# Trials on a nanobody against a bacterial M48 peptidase domain protein

The target is a bacterial peptidase M48 domain-containing protein.

Target sequence: MKFDHVFEYVEIESEYLKNILNDTLERISRYIDLEKLNLGPIKEMPTFSGEVAEVTENGWIVINSKQLQELEHHVAMAIIAHEIAHSYLEHYLDMMSDDGGLQNEKEADDQARKWGFDVDYFREVLGPPHSTEKLNNP

Starting nanobody, numbered sequentially rather than by an antibody scheme: QVQLVESGGGLVQSGDSLRLSCTASGRTSTLLIMGWYRQAPGKRRELVADIFVGGRPRYADSVKGRFTISRDNTKDTVYLQMNSLKPEDTAVYYCNAQLTERVEGYWGKGTQVTVSS

Computed backbone of the complex, before any changes:
């Protein structure tokens, strides 16, 4: 993978996920210096939440590539950018939120929009940060 | 299975220092991240500080400049030097160690830190 050095640790085997990450990071590089990024660890595995991707409380970026590859390329890029934004904004450091993580989700969406990703469409595909049936801490 | 044993907690006065240590045993892979979380009564567990195997530390804003984390990879031990303690630092402090095989990591039983005014 072209940008392995931005992560503390990389465990990714799927060529699909490597390609999507390269494309996503290449776009982000238009806005920030990737050599100064120091993101947490990233691992290709089923998520704990059941979502396509997540950042854990310990700062791991976890991506289910089997689910991700079922989505259109620009949607998959937006989802990955949203998770990178959580790690970039260090949202794992602020777990005392009274709103169940809604502000962090809004900040991650806004950051991904600033990087030029189609967050509005990805929300049409996956829905809002919280479902009406579920209060989770993303 | 990894076991984590904390030590160094206690009751101290505001402005005092404490040093916590945590030693891991039984690992089968690299201890990628070791660190400290704390939980006060009625609150969620929060990250205090952690440190990567390469030595890069991370700190919660509330402890920056007062706490220092370090690790000794030859002993699989992480240390938290806590200076200028405040009553707000009162909590149970938990050691956490993360390996590539277990993303949520392993947890210690915790050590109580109580800071009286």
């Amino acid at each position: 993978m072209k940008f392995d050095h931005v992560f503390e640790y990389v465990e990714i085997e799927s060529e699909y996920l490597k390609n999507i990450l390269n494309d996503t990071l290449e776009r982000i590089s238009r806005y920030i210096d990737l050599e100064k990024l120091n993101l947490g660890p990233i691992k290709e595995m089923p998520t704990f939440s059941g979502e396509v991707a997540e950042v854990t409380e310990n700062g791991w970026i976890v991506i289910n590539s089997k689910q991700l590859q079922e989505l259109e390329h620009h949607v998959a890029m937006a989802i990955i950018a949203h998770e990178i934004a959580h790690s970039y904004l260090e949202h794992y450091l602020d777990m005392m939120s009274d709103d169940g993580g809604l502000q962090n989700e809004k900040e991650a969406d806004d950051q991904a929009r600033k990087w030029g990703f189609d967050v509005d469409y990805f929300r049409e595909v996956l829905g809002p940060p919280h479902s009406t049936e579920k209060l989770n801490n993303p | 299975q990894v076991q984590l044993v904390e030590s160094g907690g206690g009751l101290v006065q505001s402005g005092d220092s404490l040093r916590l240590s945590c030693t891991a045993s039984g690992r089968t892979s690299t201890l990628l991240i070791m660190g400290w979380y704390r939980q006060a009564p009625g609150k969620r567990r929060e990250l205090v500080a952690d440190i990567f195997v390469g030595g890069r530390p991370r700190y919660a804003d509330s402890v920056k400049g007062r706490f220092t984390i370090s690790r000794d990879n030859t002993k699989d031990t992480v240390y938290l030097q806590m200076n200028s303690l405040k009553p707000e630092d009162t909590a149970v402090y938990y050691c956490n160690a993360q390996l590539t095989e277990r993303v949520e990591g392993y947890w210690g039983k915790g050590t109580q830190v109580t800071v009286s005014s």

All structures and binding changes here are computer predictions, not measurements.

## The CDR loops around target Trp60 and Glu8

The first trial combines p.Arg56Glu and p.Val103Thr in the binder. Arg56 packs against target Glu8 and Asn38 and forms a salt bridge with Glu8. Val103 rests on target Phe48 and Trp60, its backbone hydrogen bonded to target Asn58. With both replacements, the modelled complex seems far more loosely bound. No reliable pose emerges. Glutamate facing Glu8 should repel it, and threonine brings polarity to an aromatic patch, but the effects cannot be separated.

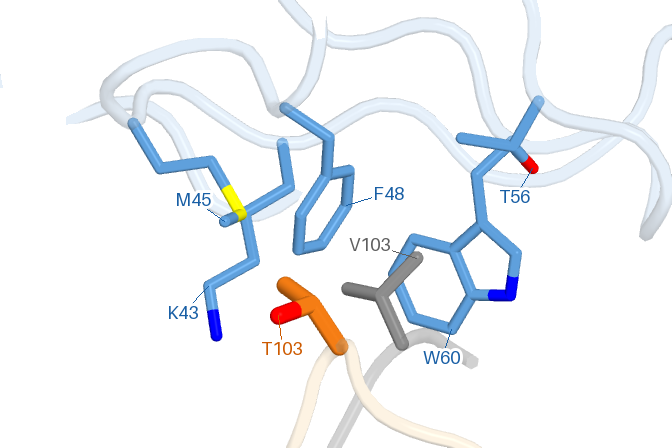
p.Val103Thr laid onto the earlier pose near target Met45, Phe48 and Trp60, with the old side chain gray, the new one orange and target residues blue. The close-ups each come from a single predicted structure, whose polar contacts are dashed; the text goes by what most predictions agree on, which may be fewer bonds.

Next is p.Leu32Phe in CDR1, where the leucine sits against target Tyr9, Pro41 and Trp60. With phenylalanine installed, the nanobody is predicted to prove a much inferior binder. It cannot be placed with confidence. Those target rings probably leave too little room for a larger, rigid side chain.

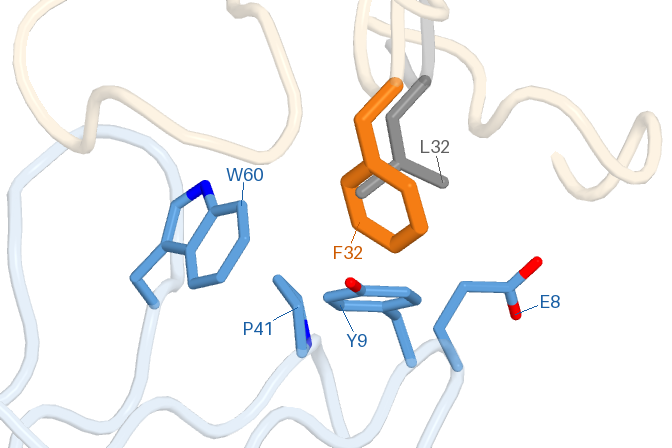
p.Leu32Phe beside target Tyr9, Pro41 and Trp60.

Trial 3 pairs p.Leu32Ile, at that same site, with p.Gln98Asn in CDR3. Gln98 lies against target Asn58 and hydrogen bonds to Trp60. The variant's predicted grip tightens greatly, making it the best design so far. Ile32 keeps leucine's partners, while Asn98 keeps the hydrogen bond and now packs against Trp60. Binder Phe52 reaches target Gly40, Thr100 bonds to target Glu11, and Tyr37 trades its bond with target Asn58 for packing against Glu57. The compact side chains may let the loops seat better, though neither can be credited alone.

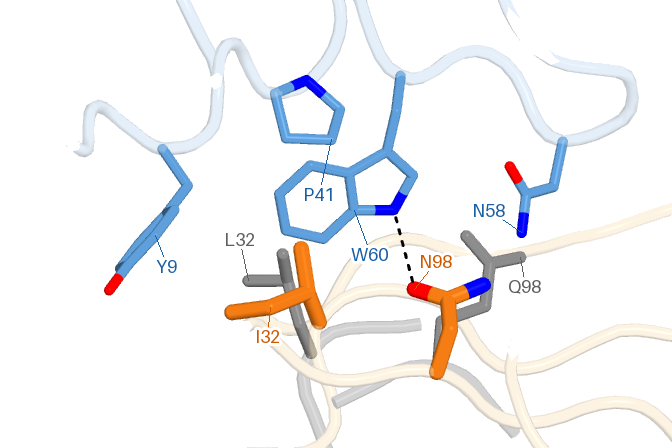
p.Leu32Ile and p.Gln98Asn among target Tyr9, Pro41, Asn58 and Trp60.

Then comes p.Glu104Phe, at a CDR3 residue lying against target Phe48. This is likely a poorer binder than the best design so far. Phe104 touches target Phe48 and Thr56, but binder Tyr37 and Arg45 lose their packing and salt bridge, respectively, with target Glu57, and Asn98 stops packing against Trp60. The extra local contact seems to cost more elsewhere than it gains.

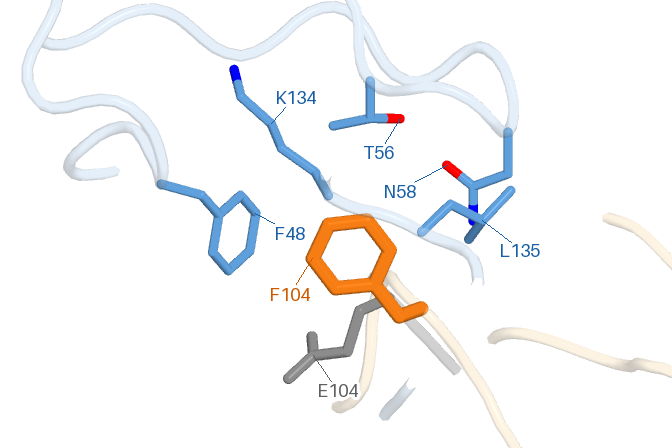
p.Glu104Phe near target Phe48, Thr56 and Asn58.

Trial 5 makes p.Phe52Ala in CDR2, removing a ring that lies against target Glu8 and Gly40. My guess from the prediction is that this weakens binding greatly. Ala52 still touches Glu8, but the pose shifts. Binder Ile33 gains contact with target Glu8 and Trp60, and Arg44 with the backbone of target Met96, while the Ile32–Pro41 and Tyr37–Glu57 packing and the Arg56–Glu8 salt bridge disappear. The ring probably braces the binder's orientation.

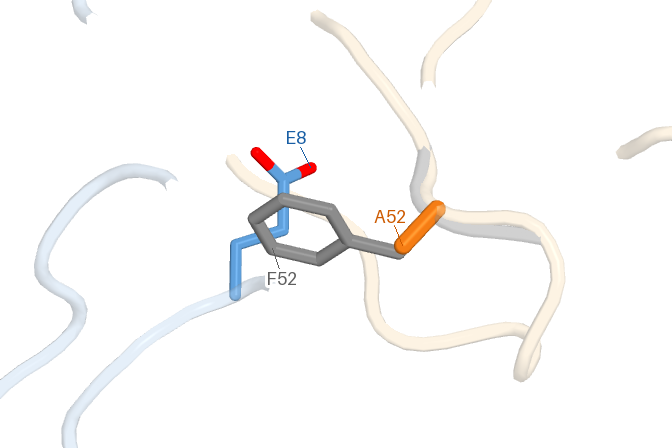
p.Phe52Ala beside target Glu8, with the old binder laid onto the new pose.

Trial 6 combines p.Arg56Thr and p.Thr100Ile. Besides its Glu8 salt bridge and packing, Arg56 now bonds to the backbone of target Asn38. Thr100 touches target Tyr9 and hydrogen bonds to Glu11 and, through its backbone, to target Lys43. If both are applied, binding is expected to fall sharply. There is no dependable pose. Threonine lacks arginine's reach and charge, and isoleucine lacks a hydroxyl, so either could be responsible.

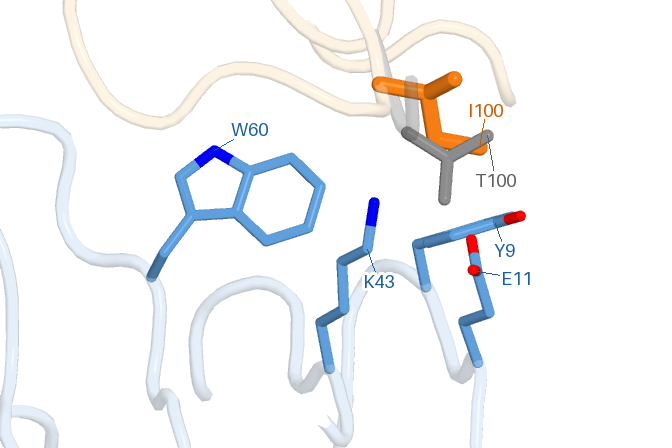
p.Thr100Ile near target Tyr9, Glu11, Lys43 and Trp60.

## CDR2 between target Glu8 and Tyr92

Trial 7 is p.Arg58Tyr. Binder Arg58 packs against target Tyr92 and hydrogen bonds both to it and to the backbone of target Asn58. With tyrosine here, the computed complex seems much more loosely bound. Its arrangement is left uncertain. A broad, stiff ring may not fit where a flexible chain can bend.

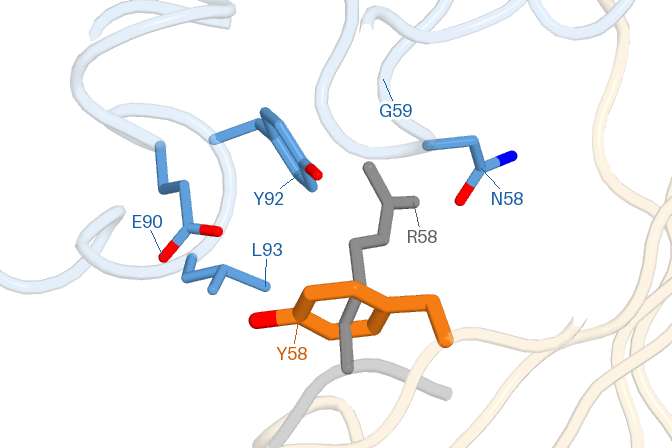
p.Arg58Tyr near target Asn58, Glu90, Tyr92 and Leu93.

Next, p.Phe52Tyr accompanies p.Arg56Ile, changing the ring against target Glu8 and Gly40 and the arginine that holds Glu8 and Asn38. With these installed, the nanobody is predicted to be a far inferior binder. No credible pose is found. Losing the salt bridge could be enough, so this says little about tyrosine itself.

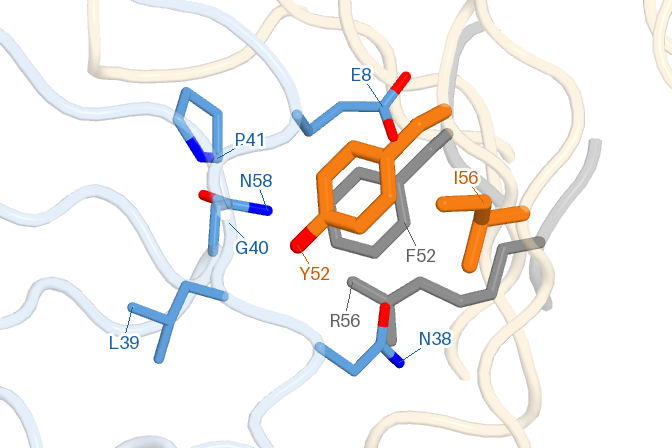
p.Phe52Tyr and p.Arg56Ile near target Glu8, Asn38, Gly40 and Pro41.

Trial 9, p.Arg58Asn, returns to the arginine linking target Tyr92 and the Asn58 backbone. The modelled grip loosens markedly. The new asparagine bonds to Tyr92 and touches target Leu93, but gives up the Tyr92 packing and the backbone bond. Binder Glu104 gains a backbone bond to target Asn58, while Tyr37 leaves Glu57. A short amide may be awkwardly placed here, though the contacts do not fully explain so large a drop.

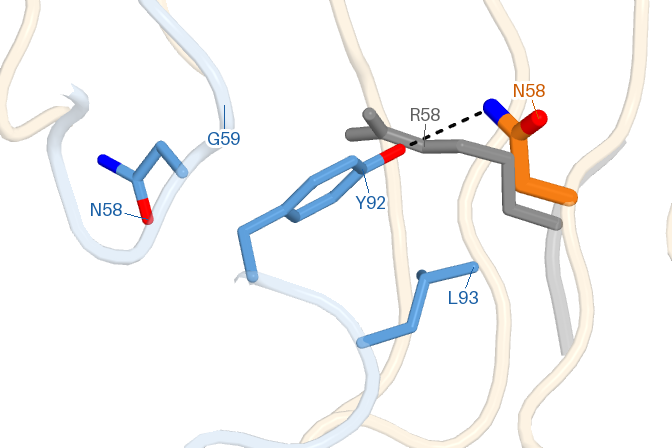
p.Arg58Asn beside target Asn58, Tyr92 and Leu93.

The replacement p.Arg56Lys keeps the positive charge of the residue engaging target Glu8 and Asn38. The prediction makes it likely a far poorer binder than the best design so far. Lys56 packs against and bonds to Asn38, but loses Glu8 altogether. Charge alone seems insufficient: arginine's longer side chain and broad guanidinium group can probably span both partners where lysine cannot.

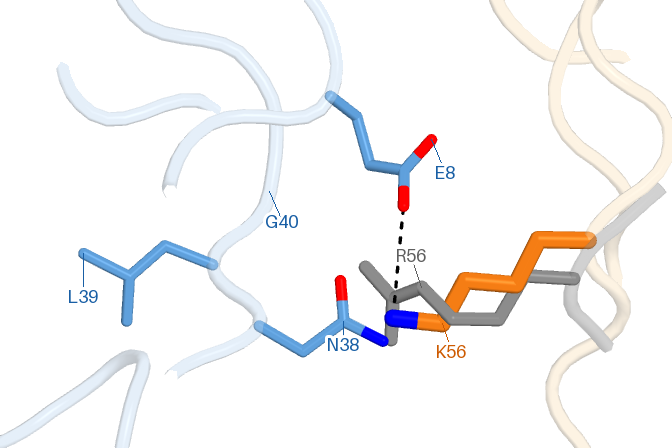
p.Arg56Lys near target Glu8, Asn38 and Gly40.

Trial 11 is p.Asp50Glu, at a CDR2 residue that only grazes target Asn58. Going by the prediction, my guess is that it strengthens binding, and it becomes the best design so far. Glu50 packs against and hydrogen bonds to target Tyr92. Binder Arg58 gains a bond to the target Asn38 backbone and Thr100 packs against Glu11, although Asn98 loses its Trp60 packing. The extra methylene plausibly brings the carboxylate within reach of the tyrosine.

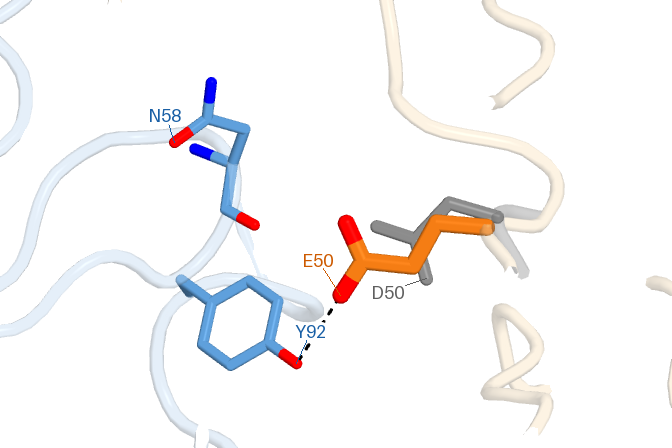
p.Asp50Glu with target Asn58 and Tyr92.

## CDR3 near target Glu11, Lys43 and Asn58

Trial 12 makes p.Thr100Ile alone. The threonine lies against target Tyr9 and Glu11, bonding to Glu11 and, by its backbone, to Lys43. If this is applied, predicted binding goes down steeply. No trustworthy pose remains. Isoleucine retains the branching but swaps the hydroxyl for a larger nonpolar group, suggesting that the Glu11 bond, the small size, or both matter.

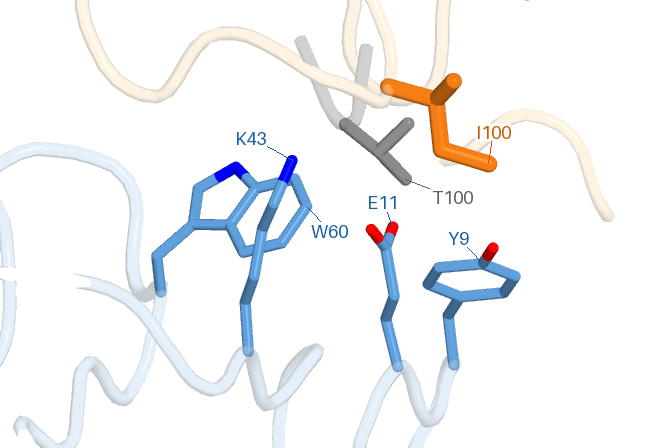
p.Thr100Ile among target Tyr9, Glu11, Lys43 and Trp60.

Next, p.Thr100Arg changes that same Glu11 partner, alongside p.Glu101Ile at a residue that just brushes target Lys43. With the pair, the modelled complex seems far more loosely bound. The binder finds no clear placement. Arginine might complement Glu11 in charge yet be too bulky, and losing an acid near Lys43 may also contribute.

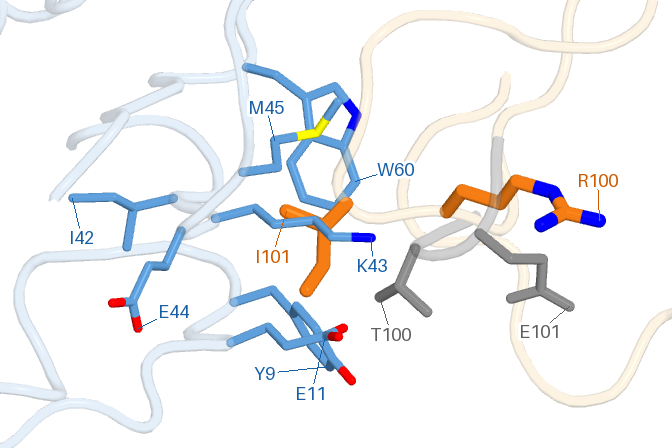
p.Thr100Arg and p.Glu101Ile laid onto the earlier pose near target Tyr9, Glu11 and Lys43.

Trial 14 is p.Asn96Leu, where the asparagine makes only slight contact with target Asn58. With leucine installed, the nanobody is expected to prove an inferior binder. Leu96 is just as marginal, and Asn98 regains its packing against Trp60. The contacts do not explain the decline.

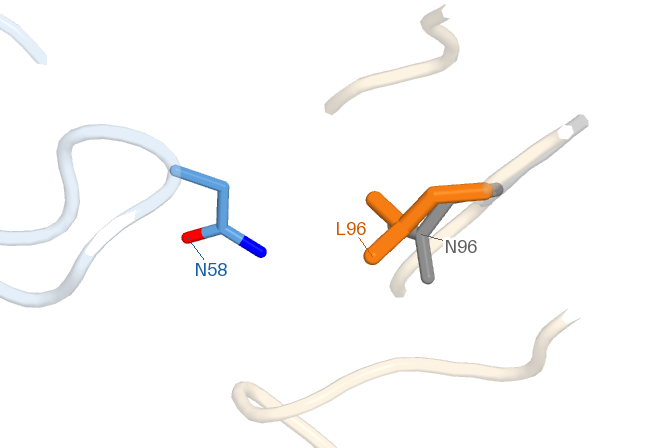
p.Asn96Leu near target Asn58.

## The CDR loops around target Glu90 and Pro41

Trial 15 makes p.Arg58Ala. In the best design so far, this arginine packs against target Glu90 and Tyr92, forms a salt bridge with Glu90, and bonds to Tyr92 and the Asn38 backbone. The variant's computed grip tightens, and it becomes the best design so far. Ala58 simply touches target Leu93, while binder Arg56 now forms a salt bridge with Glu90 as well as Glu8. A methyl group may relieve crowding without needing polar partners. Tyrosine and asparagine were tried before Glu50 was present, so the background may matter too.

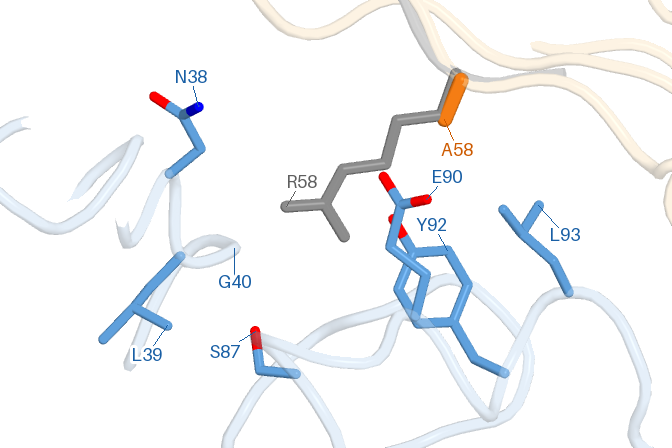
p.Arg58Ala near target Asn38, Glu90, Tyr92 and Leu93.

Then p.Ile32Asp joins p.Arg56Glu. Ile32 nestles against target Tyr9, Pro41 and Trp60, and Arg56 engages Glu8, Glu90 and Asn38. The result is likely a much poorer binder than the best design so far. The prediction settles on no firm pose. One acid enters a hydrophobic site and the other faces target acids, so both are plausible causes.

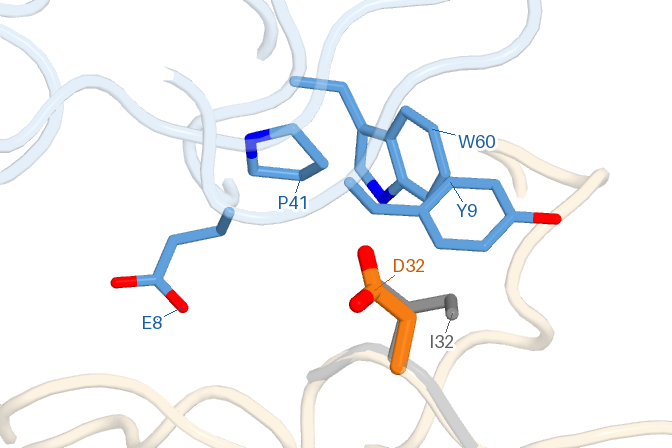
p.Ile32Asp laid onto the earlier pose beside target Tyr9, Pro41 and Trp60.

Trial 17 pairs p.Arg56Tyr, removing the partner of target Glu8, Glu90 and Asn38, with p.Asn96Gly at the fringe of target Asn58. My guess from the modelling is that this weakens binding severely. No convincing pose results. Tyrosine cannot form the salt bridges and glycine may loosen the base of CDR3, but their shares are unknown.

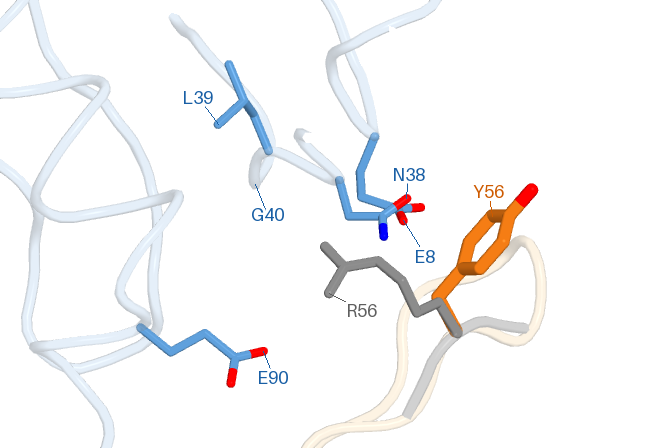
p.Arg56Tyr laid onto the earlier pose near target Glu8, Asn38 and Glu90.

Trial 18 combines p.Ile33Val and p.Leu99Tyr. Ile33 rests on target Pro41, while Leu99 hardly meets Trp60. If both are applied, binding is predicted to go down sharply. Val33 leaves Pro41 and only skims target Asn58 and Trp60, Tyr99 stays peripheral, and Thr100 loses its bond and packing with Glu11. Valine may be too short, or tyrosine may displace CDR3.

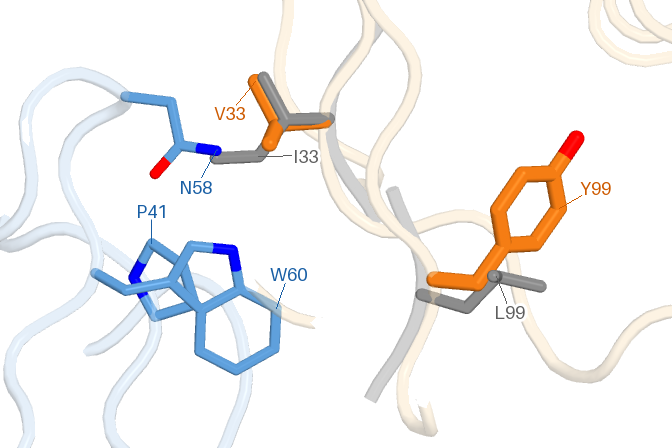
p.Ile33Val and p.Leu99Tyr near target Pro41, Asn58 and Trp60.

## What this target wants

The best design overall comes from trial 15 and carries p.Leu32Ile, p.Asp50Glu, p.Arg58Ala and p.Gln98Asn. It is predicted to bind far better than the starting nanobody, with a confidently modelled interface.

Final sequence: QVQLVESGGGLVQSGDSLRLSCTASGRTSTLIIMGWYRQAPGKRRELVAEIFVGGRPAYADSVKGRFTISRDNTKDTVYLQMNSLKPEDTAVYYCNANLTERVEGYWGKGTQVTVSS

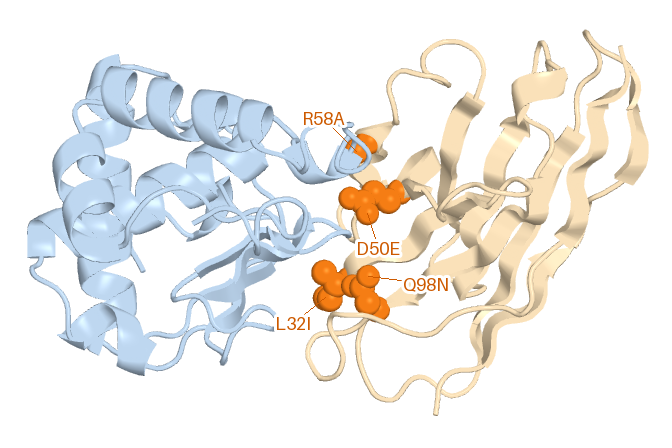
The whole final complex, with the target pale blue, the binder pale orange and side chains that differ from the start as orange spheres.

The predictions favor compact hydrophobic side chains on the target's Tyr9, Pro41 and Trp60 patch. Binder Ile32 touches all of these, Ile33 covers Pro41, and Val103 extends from Trp60 to Met45 and Phe48. Phe52 supplies a ring against target Glu8 and Pro41, while framework Tyr37 meets target Glu57 and Leu47 meets Tyr92 and Leu93.

For polar contacts, they favor binder Arg56 spanning target Glu8, Glu90 and the Asn38 backbone, the small hydroxyl-bearing Thr100 at Glu11, and Asn98, introduced together with Ile32, bonding to Trp60. Near target Tyr92 and Leu93, they prefer glutamate to aspartate at binder position 50 and, with that in place, alanine at 58.

They argue against phenylalanine at binder positions 32 or 104, alanine at 52, tyrosine or asparagine at 58, leucine at 96 and isoleucine at 100. Every variant lacking Arg56 is predicted to fare far worse, even the one that changes only this residue to lysine.